# Antibody mutants against a ribosomal L7Ae family protein

The target is a ribosomal L7Ae/L30e/S12e/Gadd45 family protein from Bacillota.

Target sequence: MKDKVLNYLGLAARGRLLVSGYNTCVFMIDKRKVRLLVIAEDLSENSIKKITGIAERKNVPYRIYGSMRELSHMTGKTDSGIFGVTDENLAKVISEKIDHRES

Starting antibody Fv, numbered sequentially along each chain: VH: EVQLQQSGPELVKPGASVKISCKASGYIDDDNLINWMKQSPEKSLEWIGEIYLDSGATTDNQKFKAKATLTVDKSSSTAYMQLKSLTSEDSAVYYCARGIIGYWGQGTSVTVSS VL: DIVLTQSPASLAVSLGQRATISCRASESLEDEEVNYLQWYQQKPGQPPKVLIYAADILKSGVPARFSGSGSGTDFSLNIHPVEEDDIAMYFCQQIFSFPHTFGGGTKLEIK

Co-folded model of the target and the binder:
Amino acid sequence: MKDKVLNYLGLAARGRLLVSGYNTCVFMIDKRKVRLLVIAEDLSENSIKKITGIAERKNVPYRIYGSMRELSHMTGKTDSGIFGVTDENLAKVISEKIDHRES
Amino acid sequence: EVQLQQSGPELVKPGASVKISCKASGYIDDDNLINWMKQSPEKSLEWIGEIYLDSGATTDNQKFKAKATLTVDKSSSTAYMQLKSLTSEDSAVYYCARGIIGYWGQGTSVTVSS
Amino acid sequence: DIVLTQSPASLAVSLGQRATISCRASESLEDEEVNYLQWYQQKPGQPPKVLIYAADILKSGVPARFSGSGSGTDFSLNIHPVEEDDIAMYFCQQIFSFPHTFGGGTKLEIK
């Protein structure tokens, strides 16, 4: 069973509401197109620090959620642990679902 | 910012084939999925299939498998739909759309008349 | 194939009032609380435009007077207050399974 956050990210990928990969996300942050970064839990500490540092400097919200395997599988984006949600309303929904998840 | 430009209207005879183009322009980084739809004169909408611009991989509606063939030219960012063995039932407006929640092209009118 | 049944086929509403359009699916469109249903608006002479996706998420740039609700098999598009610019055809679409299918459409008019 997939969870609802992963399902929203999969829909975002197919709906042209998601970008993936470090370089693409940085480029789209510079274009002010990224409304939420979703960062895999199992990225190295240095990789997380690097992308979150950029997000903080550019005032882009981020969440650390899911494994690289789960995120790549659900979105169909290979070799990625960094995703940018580009729709404001979907970004809000995803942030809320991550923040208010029952465990 | 992402624009889809479809080829112009077609007036053709029964039995002919047409090839409709859908050219993507603007900046595109992550989403290469093109969907194709048919809208009949009575306004009903049908999904024909989807194709990825980068790989040419398709998923087709079985109803249209014998009628429509989807292809791509990756170098020009252009998707194509070929309709063959045309009948009056194929008269419709055909749309391409970028992504499953994306922008639709302006449509291509196909009129099949004797 | 999943059949989507829209009702009514035609709807006339006074300016400023509420319009409600129903879409019923022959099978559930829900997986893990996500509903794979979209709503489109098609104005005369134009291609369809997405209003709502995932049943209730308003596409950015669409006016807030549009809203979606429902889950599983029963969905609604709500327009309140109705404005003259809302004269159009409205369609639901499921993207839960292949082939993706559309509802029959609802024509909204101002009375």
């Amino acid at each position: 069973m997939k969870d609802k956050v992963l399902n929203y990210l999969g829909l975002a990928a197919r709906g042209r509401l998601l970008v993936s990969g470090y370089n693409t996300c940085v480029f789209m942050i510079d274009k002010r197109k990224v409304r939420l970064l979703v960062i895999a839990e199992d990225l190295s500490e240095n990789s997380i620090k690097k992308i979150t540092g950029i997000a903080e400097r550019k005032n882009v919200p981020y969440r650390i959620y899911g494994s690289m395997r789960e995120l790549s599988h659900m979105t169909g984006k290979t070799d990625s642990g960094i995703f940018g949600v580009t729709d404001e309303n979907l970004a809000k929904v995803i942030s809320e679902k991550i923040d208010h998840r029952e465990s | 910012e992402v624009q889809l430009q479809q080829s112009g209207p077609e007036l053709v005879k029964p039995g002919a084939s047409v090839k409709i183009s859908c050219k993507a322009s603007g900046y595109i980084d992550d989403d290469n999925l093109i969907n194709w739809m048919k809208q009949s004169p009575e306004k009903s909408l049908e999904w024909i299939g989807e194709i990825y611009l980068d790989s040419g991989a398709t998923t087709d509606n079985q109803k249209f498998k014998a009628k429509a063939t989807l292809t791509v030219d990756k170098s020009s960012s252009t998707a194509y739909m070929q309709l063959k063995s045309l009948t009056s039932e194929d008269s419709a407006v055909y749309y391409c759309a970028r992504g499953i929640i994306g922008y639709w092209g302006q449509g291509t009118s196909v009129t099949v008349s004797s | 194939d999943i059949v989507l049944t829209q009702s009514p086929a035609s709807l006339a509403v006074s300016l400023g009032q509420r319009a409600t359009i129903s879409c019923r699916a022959s099978e559930s469109l829900e997986d893990e609380e996500v509903n794979y249903l979209q709503w489109y608006q098609q104005k005369p002479g134009q291609p369809p435009k997405v209003l709502i996706y995932a049943a209730d998420i308003l596409k950015s740039g669409v006016p807030a007077r549009f809203s979606g609700s429902g889950s599983g098999t029963d969905f609604s598009l709500n327009i309140h207050p109705v404005e003259e610019d809302d004269i159009a055809m409205y369609f639901c679409q499921q993207i839960f399974s292949f082939p993706h299918t559309f509802g029959g459409g609802t024509k909204l008019e101002i009375k």

All structures and binding effects here are computed predictions, not experimental findings.

## Mutant 1

Heavy-chain Asp29 has no steady contact, while light-chain Tyr53 packs against target Leu17 and Leu90 and hydrogen-bonds to Asp87. What happens with phenylalanine in place of Asp29 and arginine in place of Tyr53?

Result: The mutant comes out far behind the starting design, our first incumbent, with no reliable predicted pose. Arginine could pair with target Asp87, but probably covers the leucines poorly.

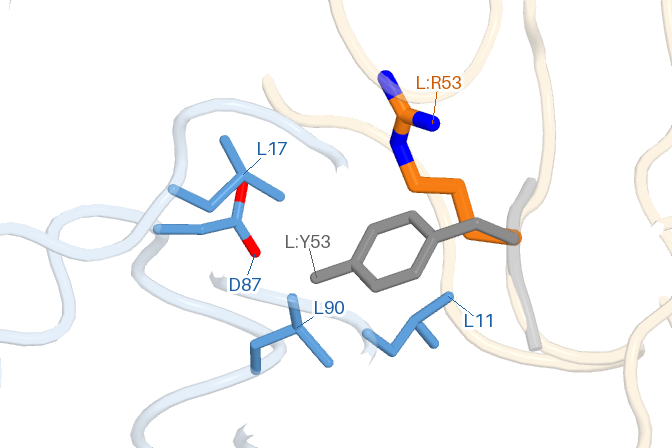
Arginine in place of light-chain Tyr53 near target Leu17, Asp87 and Leu90, with the old side chain gray, the new one orange and the target blue. Throughout, dashed lines are the polar contacts of just the one model drawn; the text counts only contacts that most of the models share.

## Mutant 2

Heavy-chain Gly102 only grazes target Gly15. How does threonine in place of Gly102 fare alongside valine in place of light-chain Tyr53, the partner of target Leu17, Asp87 and Leu90?

Result: It is far inferior by the score and cannot be docked confidently. Valine is hydrophobic but short and lacks a hydroxyl, suggesting that this site needs both reach and polarity.

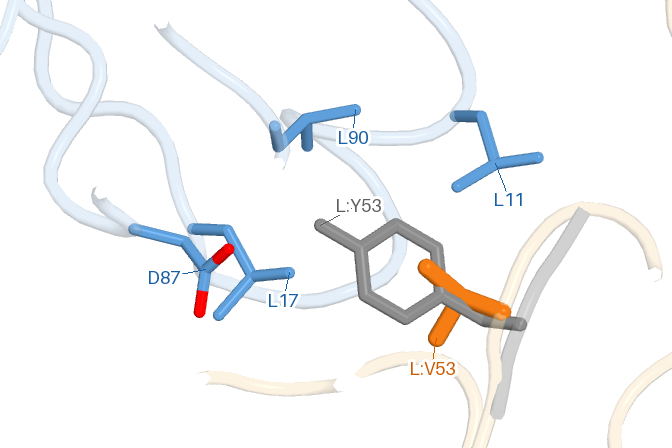
Valine in place of light-chain Tyr53, beside target Leu17, Asp87 and Leu90.

## Mutant 3

Heavy-chain Ile28 and Asp29 lack steady contacts; light-chain Tyr36 packs against target Leu11, and light-chain Ile95 brushes Leu11 and Arg14. What follows from arginine, asparagine, arginine and valine in their respective places?

Result: The prediction is about level, so the incumbent stays. Heavy-chain Arg28 sits near the like-charged target Arg16, and light-chain Arg36 hydrogen-bonds to target Asn7. Target Arg14 trades light-chain His100 for heavy-chain Glu50 and Tyr52. Gains and losses may cancel.

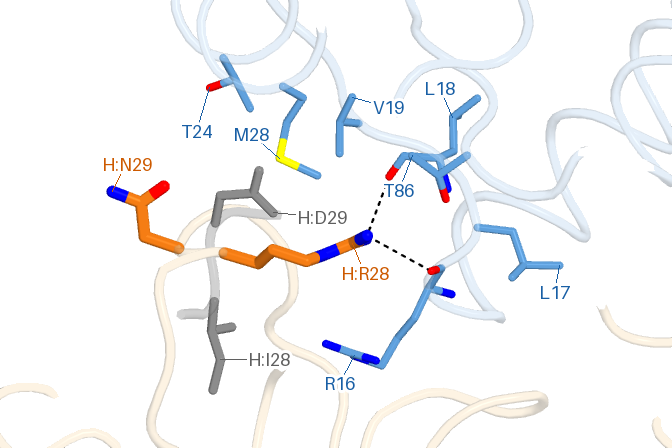
Arginine and asparagine in place of heavy-chain Ile28 and Asp29, near target Arg16, Val19 and Thr24.

## Mutant 4

In the light chain, Tyr36 rests on target Leu11, and the Leu58 backbone hydrogen-bonds to target Asn89. What do phenylalanine in place of Tyr36 and valine in place of Leu58 do?

Result: The pair falls far behind in the prediction, without a dependable pose. The contacts do not explain this, since both old interactions seem chemically possible still.

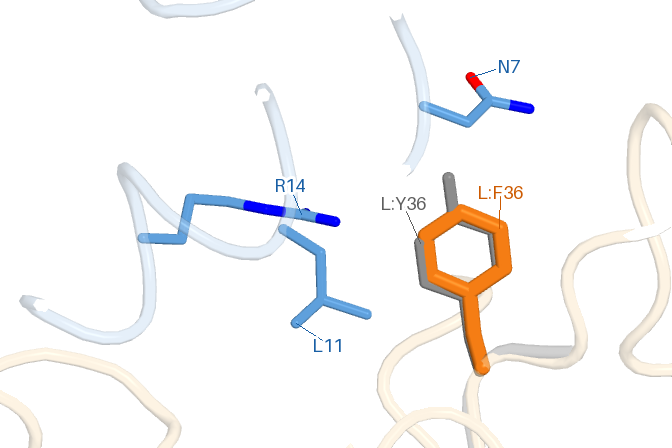
Phenylalanine in place of light-chain Tyr36, near target Asn7, Leu11 and Arg14.

## Mutant 5

Heavy-chain Asp31 and Arg98 both pack against target Arg16, and Asp31 hydrogen-bonds to its backbone. What about asparagine in place of Asp31 and tryptophan in place of Arg98?

Result: This mutant is superior by the score and becomes the incumbent. Trp98 packs against target Arg16, Asn31 grazes target Lys77, and heavy-chain Leu33 gains packing on target Arg14. Exchanging a repelling charge for an aromatic face plausibly helps, though neither mutation is tested alone.

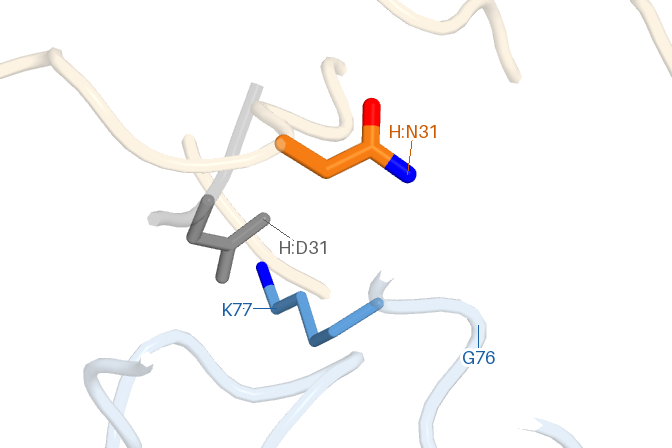
Asparagine in place of heavy-chain Asp31, near target Gly76 and Lys77.

## Mutant 6

Heavy-chain Asn31 brushes target Lys77; heavy-chain Ile100 packs against target Arg14, their backbones hydrogen-bonded. How do aspartate in place of Asn31 and lysine in place of Ile100 compare?

Result: They come out far behind, with no confident predicted pose. The starting design accommodates Asp31, so suspicion falls on lysine bringing positive charge to target Arg14.

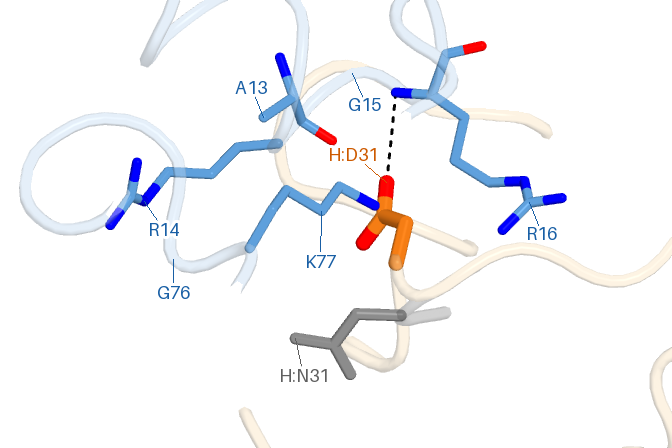
Aspartate in place of heavy-chain Asn31, near target Arg16 and Lys77.

## Mutant 7

Heavy-chain Tyr27 lies against target Phe27 and Met28, and light-chain Ile57 against target Tyr8, Asn89, Leu90 and Val93. What happens with phenylalanine in place of Tyr27 and valine in place of Ile57?

Result: By the score, the mutant is inferior. Heavy-chain Phe27 merely grazes target Arg16, while Val57 loses target Tyr8 and Leu90. Valine probably underfills this largely hydrophobic patch.

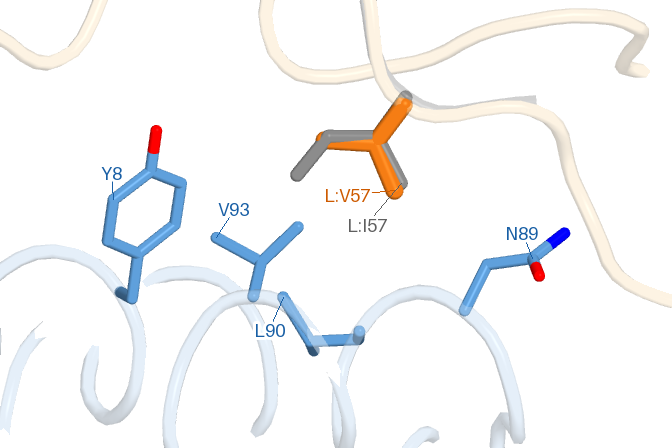
Valine in place of light-chain Ile57, among target Tyr8, Asn89, Leu90 and Val93.

## Mutant 8

Light-chain Val34 packs against target Lys4, Asn7 and Tyr8, and light-chain Tyr53 spans target Leu17, Asp87 and Leu90. What is the effect of glutamate in place of Val34 and leucine in place of Tyr53?

Result: The prediction puts this mutant far behind and yields no trustworthy pose. Leucine cannot hydrogen-bond to target Asp87 through its side chain, and glutamate may be too polar for a packed site.

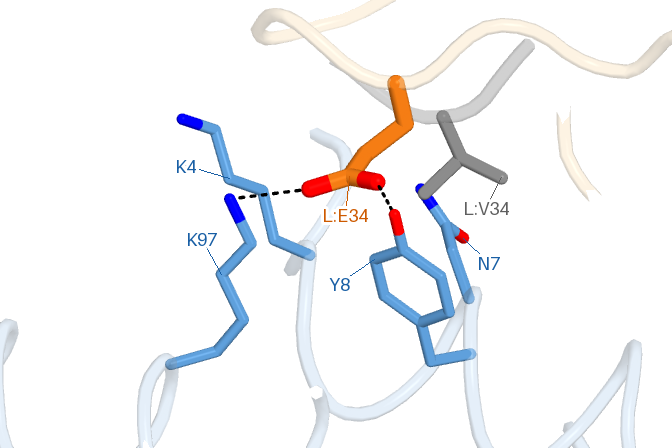
Glutamate in place of light-chain Val34, near target Lys4, Asn7 and Tyr8.

## Mutant 9

Heavy-chain Tyr27 contacts target Phe27 and Met28; light-chain Glu32 contacts target Lys2. How do glutamine in place of Tyr27 and valine in place of Glu32 fare?

Result: The mutant comes out ahead in the prediction and takes over as incumbent. Gln27 has no steady contact, while Val32 packs against target Asp3 and Lys4. That packing may supply the gain, and the tyrosine's contacts appear dispensable.

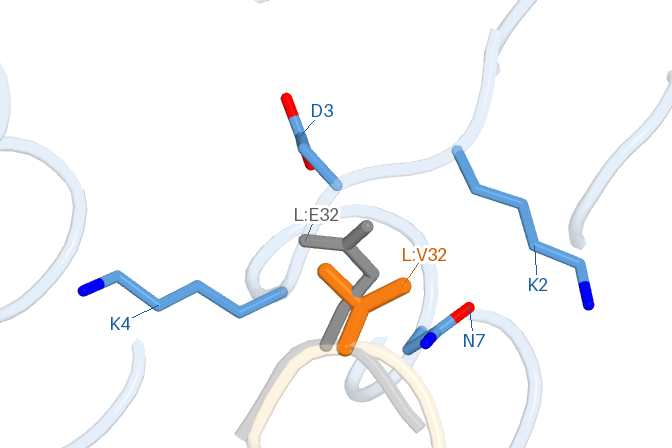
Valine in place of light-chain Glu32, near target Lys2, Asp3 and Lys4.

## Mutant 10

Heavy-chain Asp29 grazes target Thr24, and heavy-chain Leu33 packs against Arg14. Light-chain Val32 meets target Asp3 and Lys4, and light-chain Tyr36 meets Leu11. What if histidine, proline, proline and asparagine take their respective places?

Result: Far inferior by the score, this combination has no reliable pose. The prolines may distort their loops, but the cause cannot be isolated.

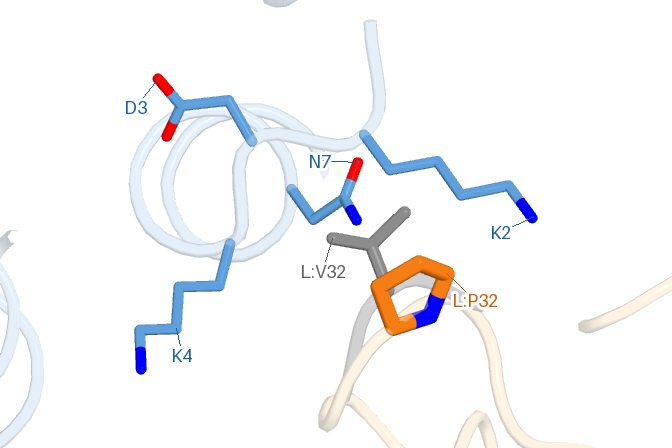
Proline in place of light-chain Val32, near target Asp3 and Lys4.

## Mutant 11

Light-chain Glu33 forms a salt bridge with target Lys4, and light-chain Val34 packs against Lys4, Asn7 and Tyr8. What follows from alanine in place of Glu33 and glycine in place of Val34?

Result: The mutant lands far behind in the prediction, its pose uncertain. Removing both charge and bulk probably loosens the hold on this target helix.

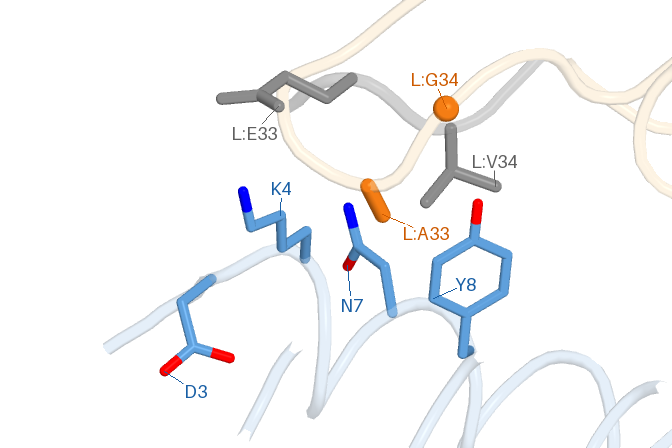
Alanine and glycine in place of light-chain Glu33 and Val34, near target Lys4, Asn7 and Tyr8.

## Mutant 12

Heavy-chain Trp98 rests on target Arg16, and light-chain Val32 on target Asp3 and Lys4. How does tyrosine in place of each compare?

Result: It is inferior by the score. Tyr98 still packs against target Arg16, perhaps less effectively with its smaller ring. Tyr32 touches target Lys2 and Asp3 but gives up Lys4.

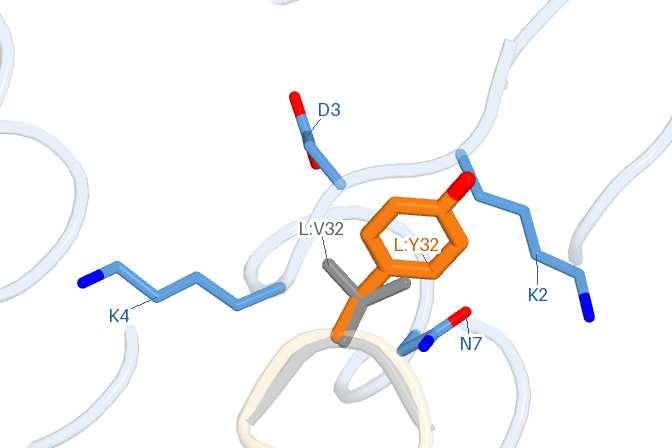
Tyrosine in place of light-chain Val32, near target Lys2, Asp3 and Lys4.

## Mutant 13

With those same contacts at stake, what about arginine in place of heavy-chain Trp98 and glutamate in place of light-chain Val32?

Result: Restoring these starting residues comes out behind in the prediction. Arg98 again crowds the like-charged target Arg16, Glu32 packs only against target Asp3, and heavy-chain Leu33 and Ile101 each lose packing. At least one of Trp98 and Val32 therefore seems useful.

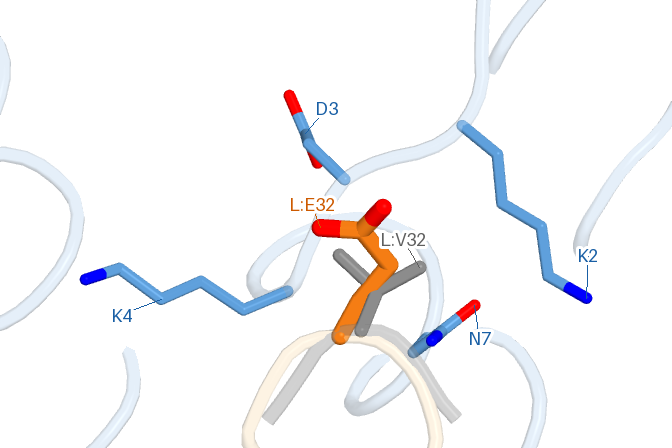
Glutamate in place of light-chain Val32, near target Lys2, Asp3 and Lys4.

## Mutant 14

Heavy-chain Asp29 brushes target Thr24, and heavy-chain Ile100 holds Arg14 by packing and a backbone hydrogen bond. Light-chain Ser60 hydrogen-bonds to target Asp87 and the Glu88 backbone, and light-chain Phe98 grazes Arg14. What do arginine, proline, glycine and tryptophan do in their respective places?

Result: The score rates them far inferior. Arg29 and light-chain Trp98 make no steady contact. Pro100, lacking an amide hydrogen, loses the bond to target Arg14, and Gly60 keeps only its backbone bond to target Asp87. These lost hydrogen bonds probably contribute.

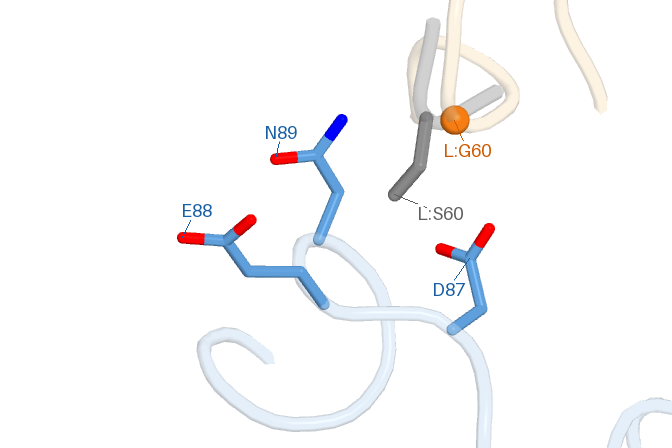
Glycine in place of light-chain Ser60, near target Asp87 and Glu88.

## Mutant 15

In the heavy chain, Thr58 has no steady contact, Ile100 holds target Arg14, and Gly102 grazes target Gly15. Light-chain Lys59 brushes target Leu17, Asp87 and Asn89. What happens with serine in place of Thr58, threonine in place of both Ile100 and Gly102, and tyrosine in place of Lys59?

Result: The mutant comes out ahead in the prediction, and all four mutations enter the incumbent. Thr100 keeps the old contacts and adds a hydrogen bond to the target Arg14 backbone. Thr102 packs against target Leu17 and Tyr59 against target Asp87, while Ser58 stays clear. Heavy-chain Tyr52 also bonds to target Arg14. The credit may be shared, and tolerance of Thr102 here points to Val53 as the problem in mutant 2.

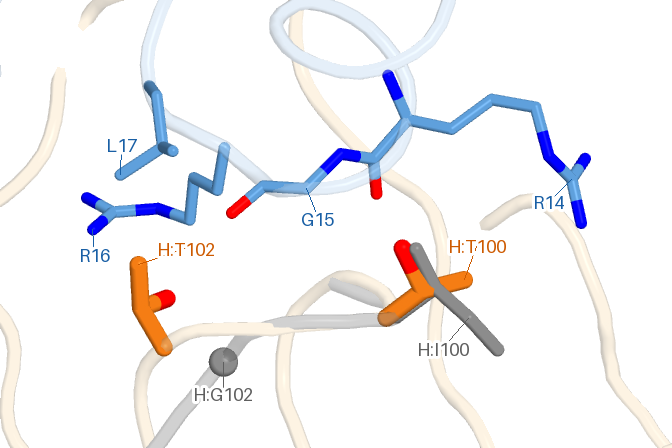
Threonine in place of heavy-chain Ile100 and Gly102, along target Arg14 to Leu17.

## Mutant 16

Heavy-chain Gly99 skims target Arg14 to Arg16. Light-chain Ile57 fills the patch around target Leu90, light-chain Leu58 bonds through its backbone to Asn89, and light-chain Ser60 bonds to Asp87 and Glu88. How do aspartate, leucine, tyrosine and glycine fare in their respective places?

Result: They finish far behind in the prediction, with no credible pose. Aspartate may not fit where glycine sits, and the light-chain mutations may disrupt a closely fitted loop.

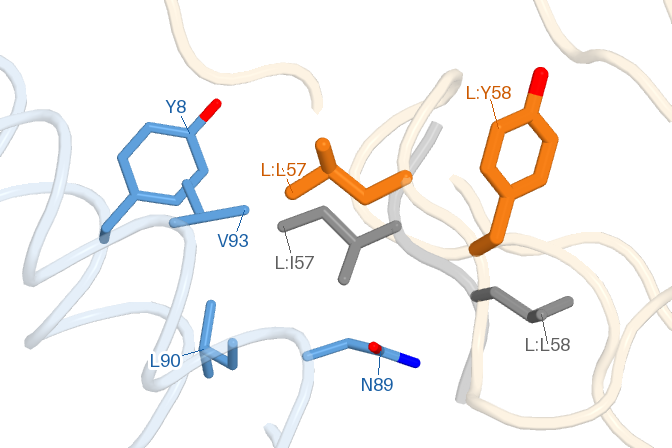
Leucine and tyrosine in place of light-chain Ile57 and Leu58, near target Tyr8, Asn89, Leu90 and Val93.

## Mutant 17

Heavy-chain Thr102 packs against target Leu17, and light-chain Ser60 hydrogen-bonds to target Asp87 and Glu88. What about isoleucine in place of Thr102 and threonine in place of Ser60?

Result: This pair is far inferior by the score. Ile102 adds target Gly15, but Thr60 loses target Glu88. Heavy-chain Leu33 and Tyr52 release target Arg14, and heavy-chain Ile101 releases Leu11. The extra bulk may shift the whole fit.

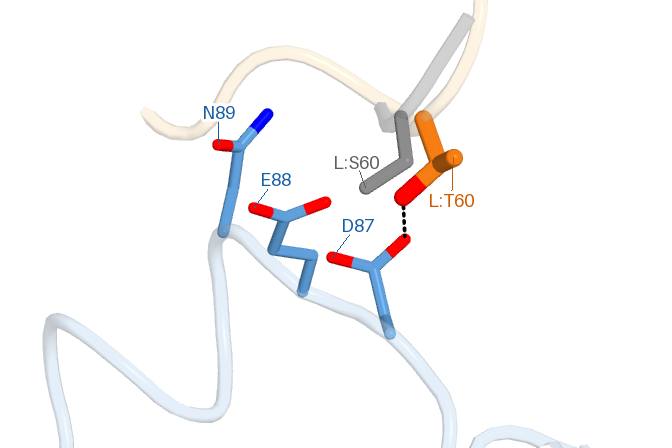
Threonine in place of light-chain Ser60, near target Asp87 and Glu88.

## Mutant 18

Heavy-chain Ile28 and Leu33 pack against target Phe27 and Arg14, respectively. Light-chain Ile57 fills the patch around target Leu90, and light-chain Ser60 bonds to Asp87 and Glu88. What follows from leucine, methionine, valine and asparagine in their respective places?

Result: The mutant comes out far behind in the prediction. Met33 retains target Arg14, but Leu28 leaves target Phe27. Val57 touches only target Asn89, and Asn60 keeps only its backbone bond to target Asp87. Both light-chain sites again appear sensitive to shape.

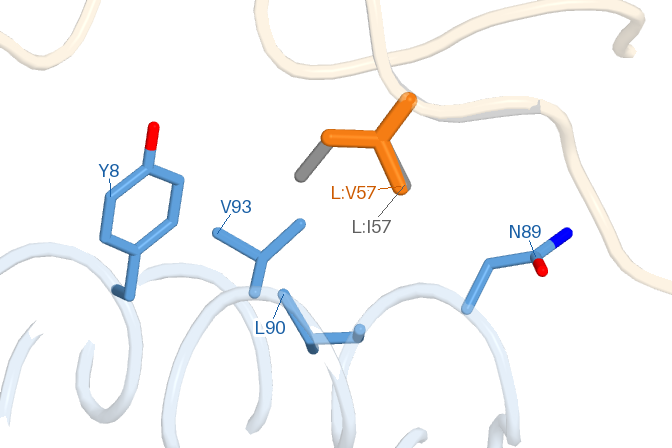
Valine in place of light-chain Ile57, near target Tyr8, Asn89, Leu90 and Val93.

## What the predictions favor

Mutant 15 is the best overall, far superior to the start by the score and with a confidently modelled interface. It carries heavy-chain Gln27, Asn31, Ser58, Trp98, Thr100 and Thr102, plus light-chain Val32 and Tyr59.

Final sequence: VH: EVQLQQSGPELVKPGASVKISCKASGQIDDNNLINWMKQSPEKSLEWIGEIYLDSGASTDNQKFKAKATLTVDKSSSTAYMQLKSLTSEDSAVYYCAWGTITYWGQGTSVTVSS VL: DIVLTQSPASLAVSLGQRATISCRASESLEDVEVNYLQWYQQKPGQPPKVLIYAADILYSGVPARFSGSGSGTDFSLNIHPVEEDDIAMYFCQQIFSFPHTFGGGTKLEIK

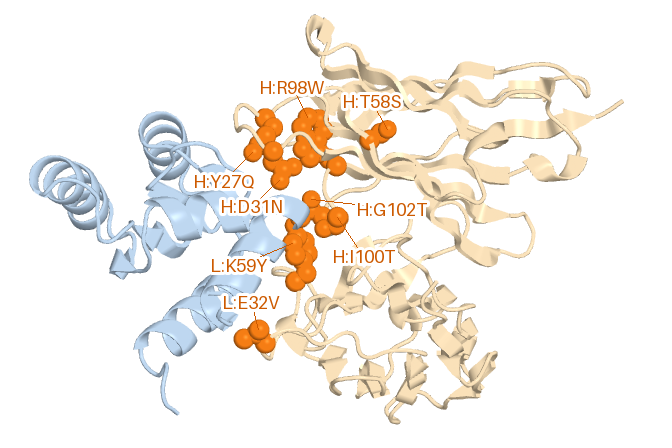
The final complex, with the target pale blue, the binder pale orange and side chains that differ from the start as orange spheres.

Because mutations always come in groups, preferences at single positions are inferences. Along target Arg14 to Leu17, the predictions favor heavy-chain tryptophan at 98 against Arg16, small threonines at 100 and 102, and hydrophobic Ile101 over Leu11 and Leu17. Heavy-chain Glu50 and Tyr52 give target Arg14 polar partners.

Around target Asp87 to Val93, they favor light-chain Tyr53 for its ring and hydroxyl, Ile57 to fill the hydrophobic patch, and a compact, hydrogen-bonding Ser60. Near target Lys4, they favor acidic light-chain Glu33 flanked by valines for packing.

The changes to avoid are positive charge at heavy-chain 98 or 100, proline that removes the backbone bond to target Arg14, and stripping the side chains at light-chain 33 and 34. Every mutant that replaces light-chain Tyr53, Ile57 or Ser60 comes out behind in the prediction.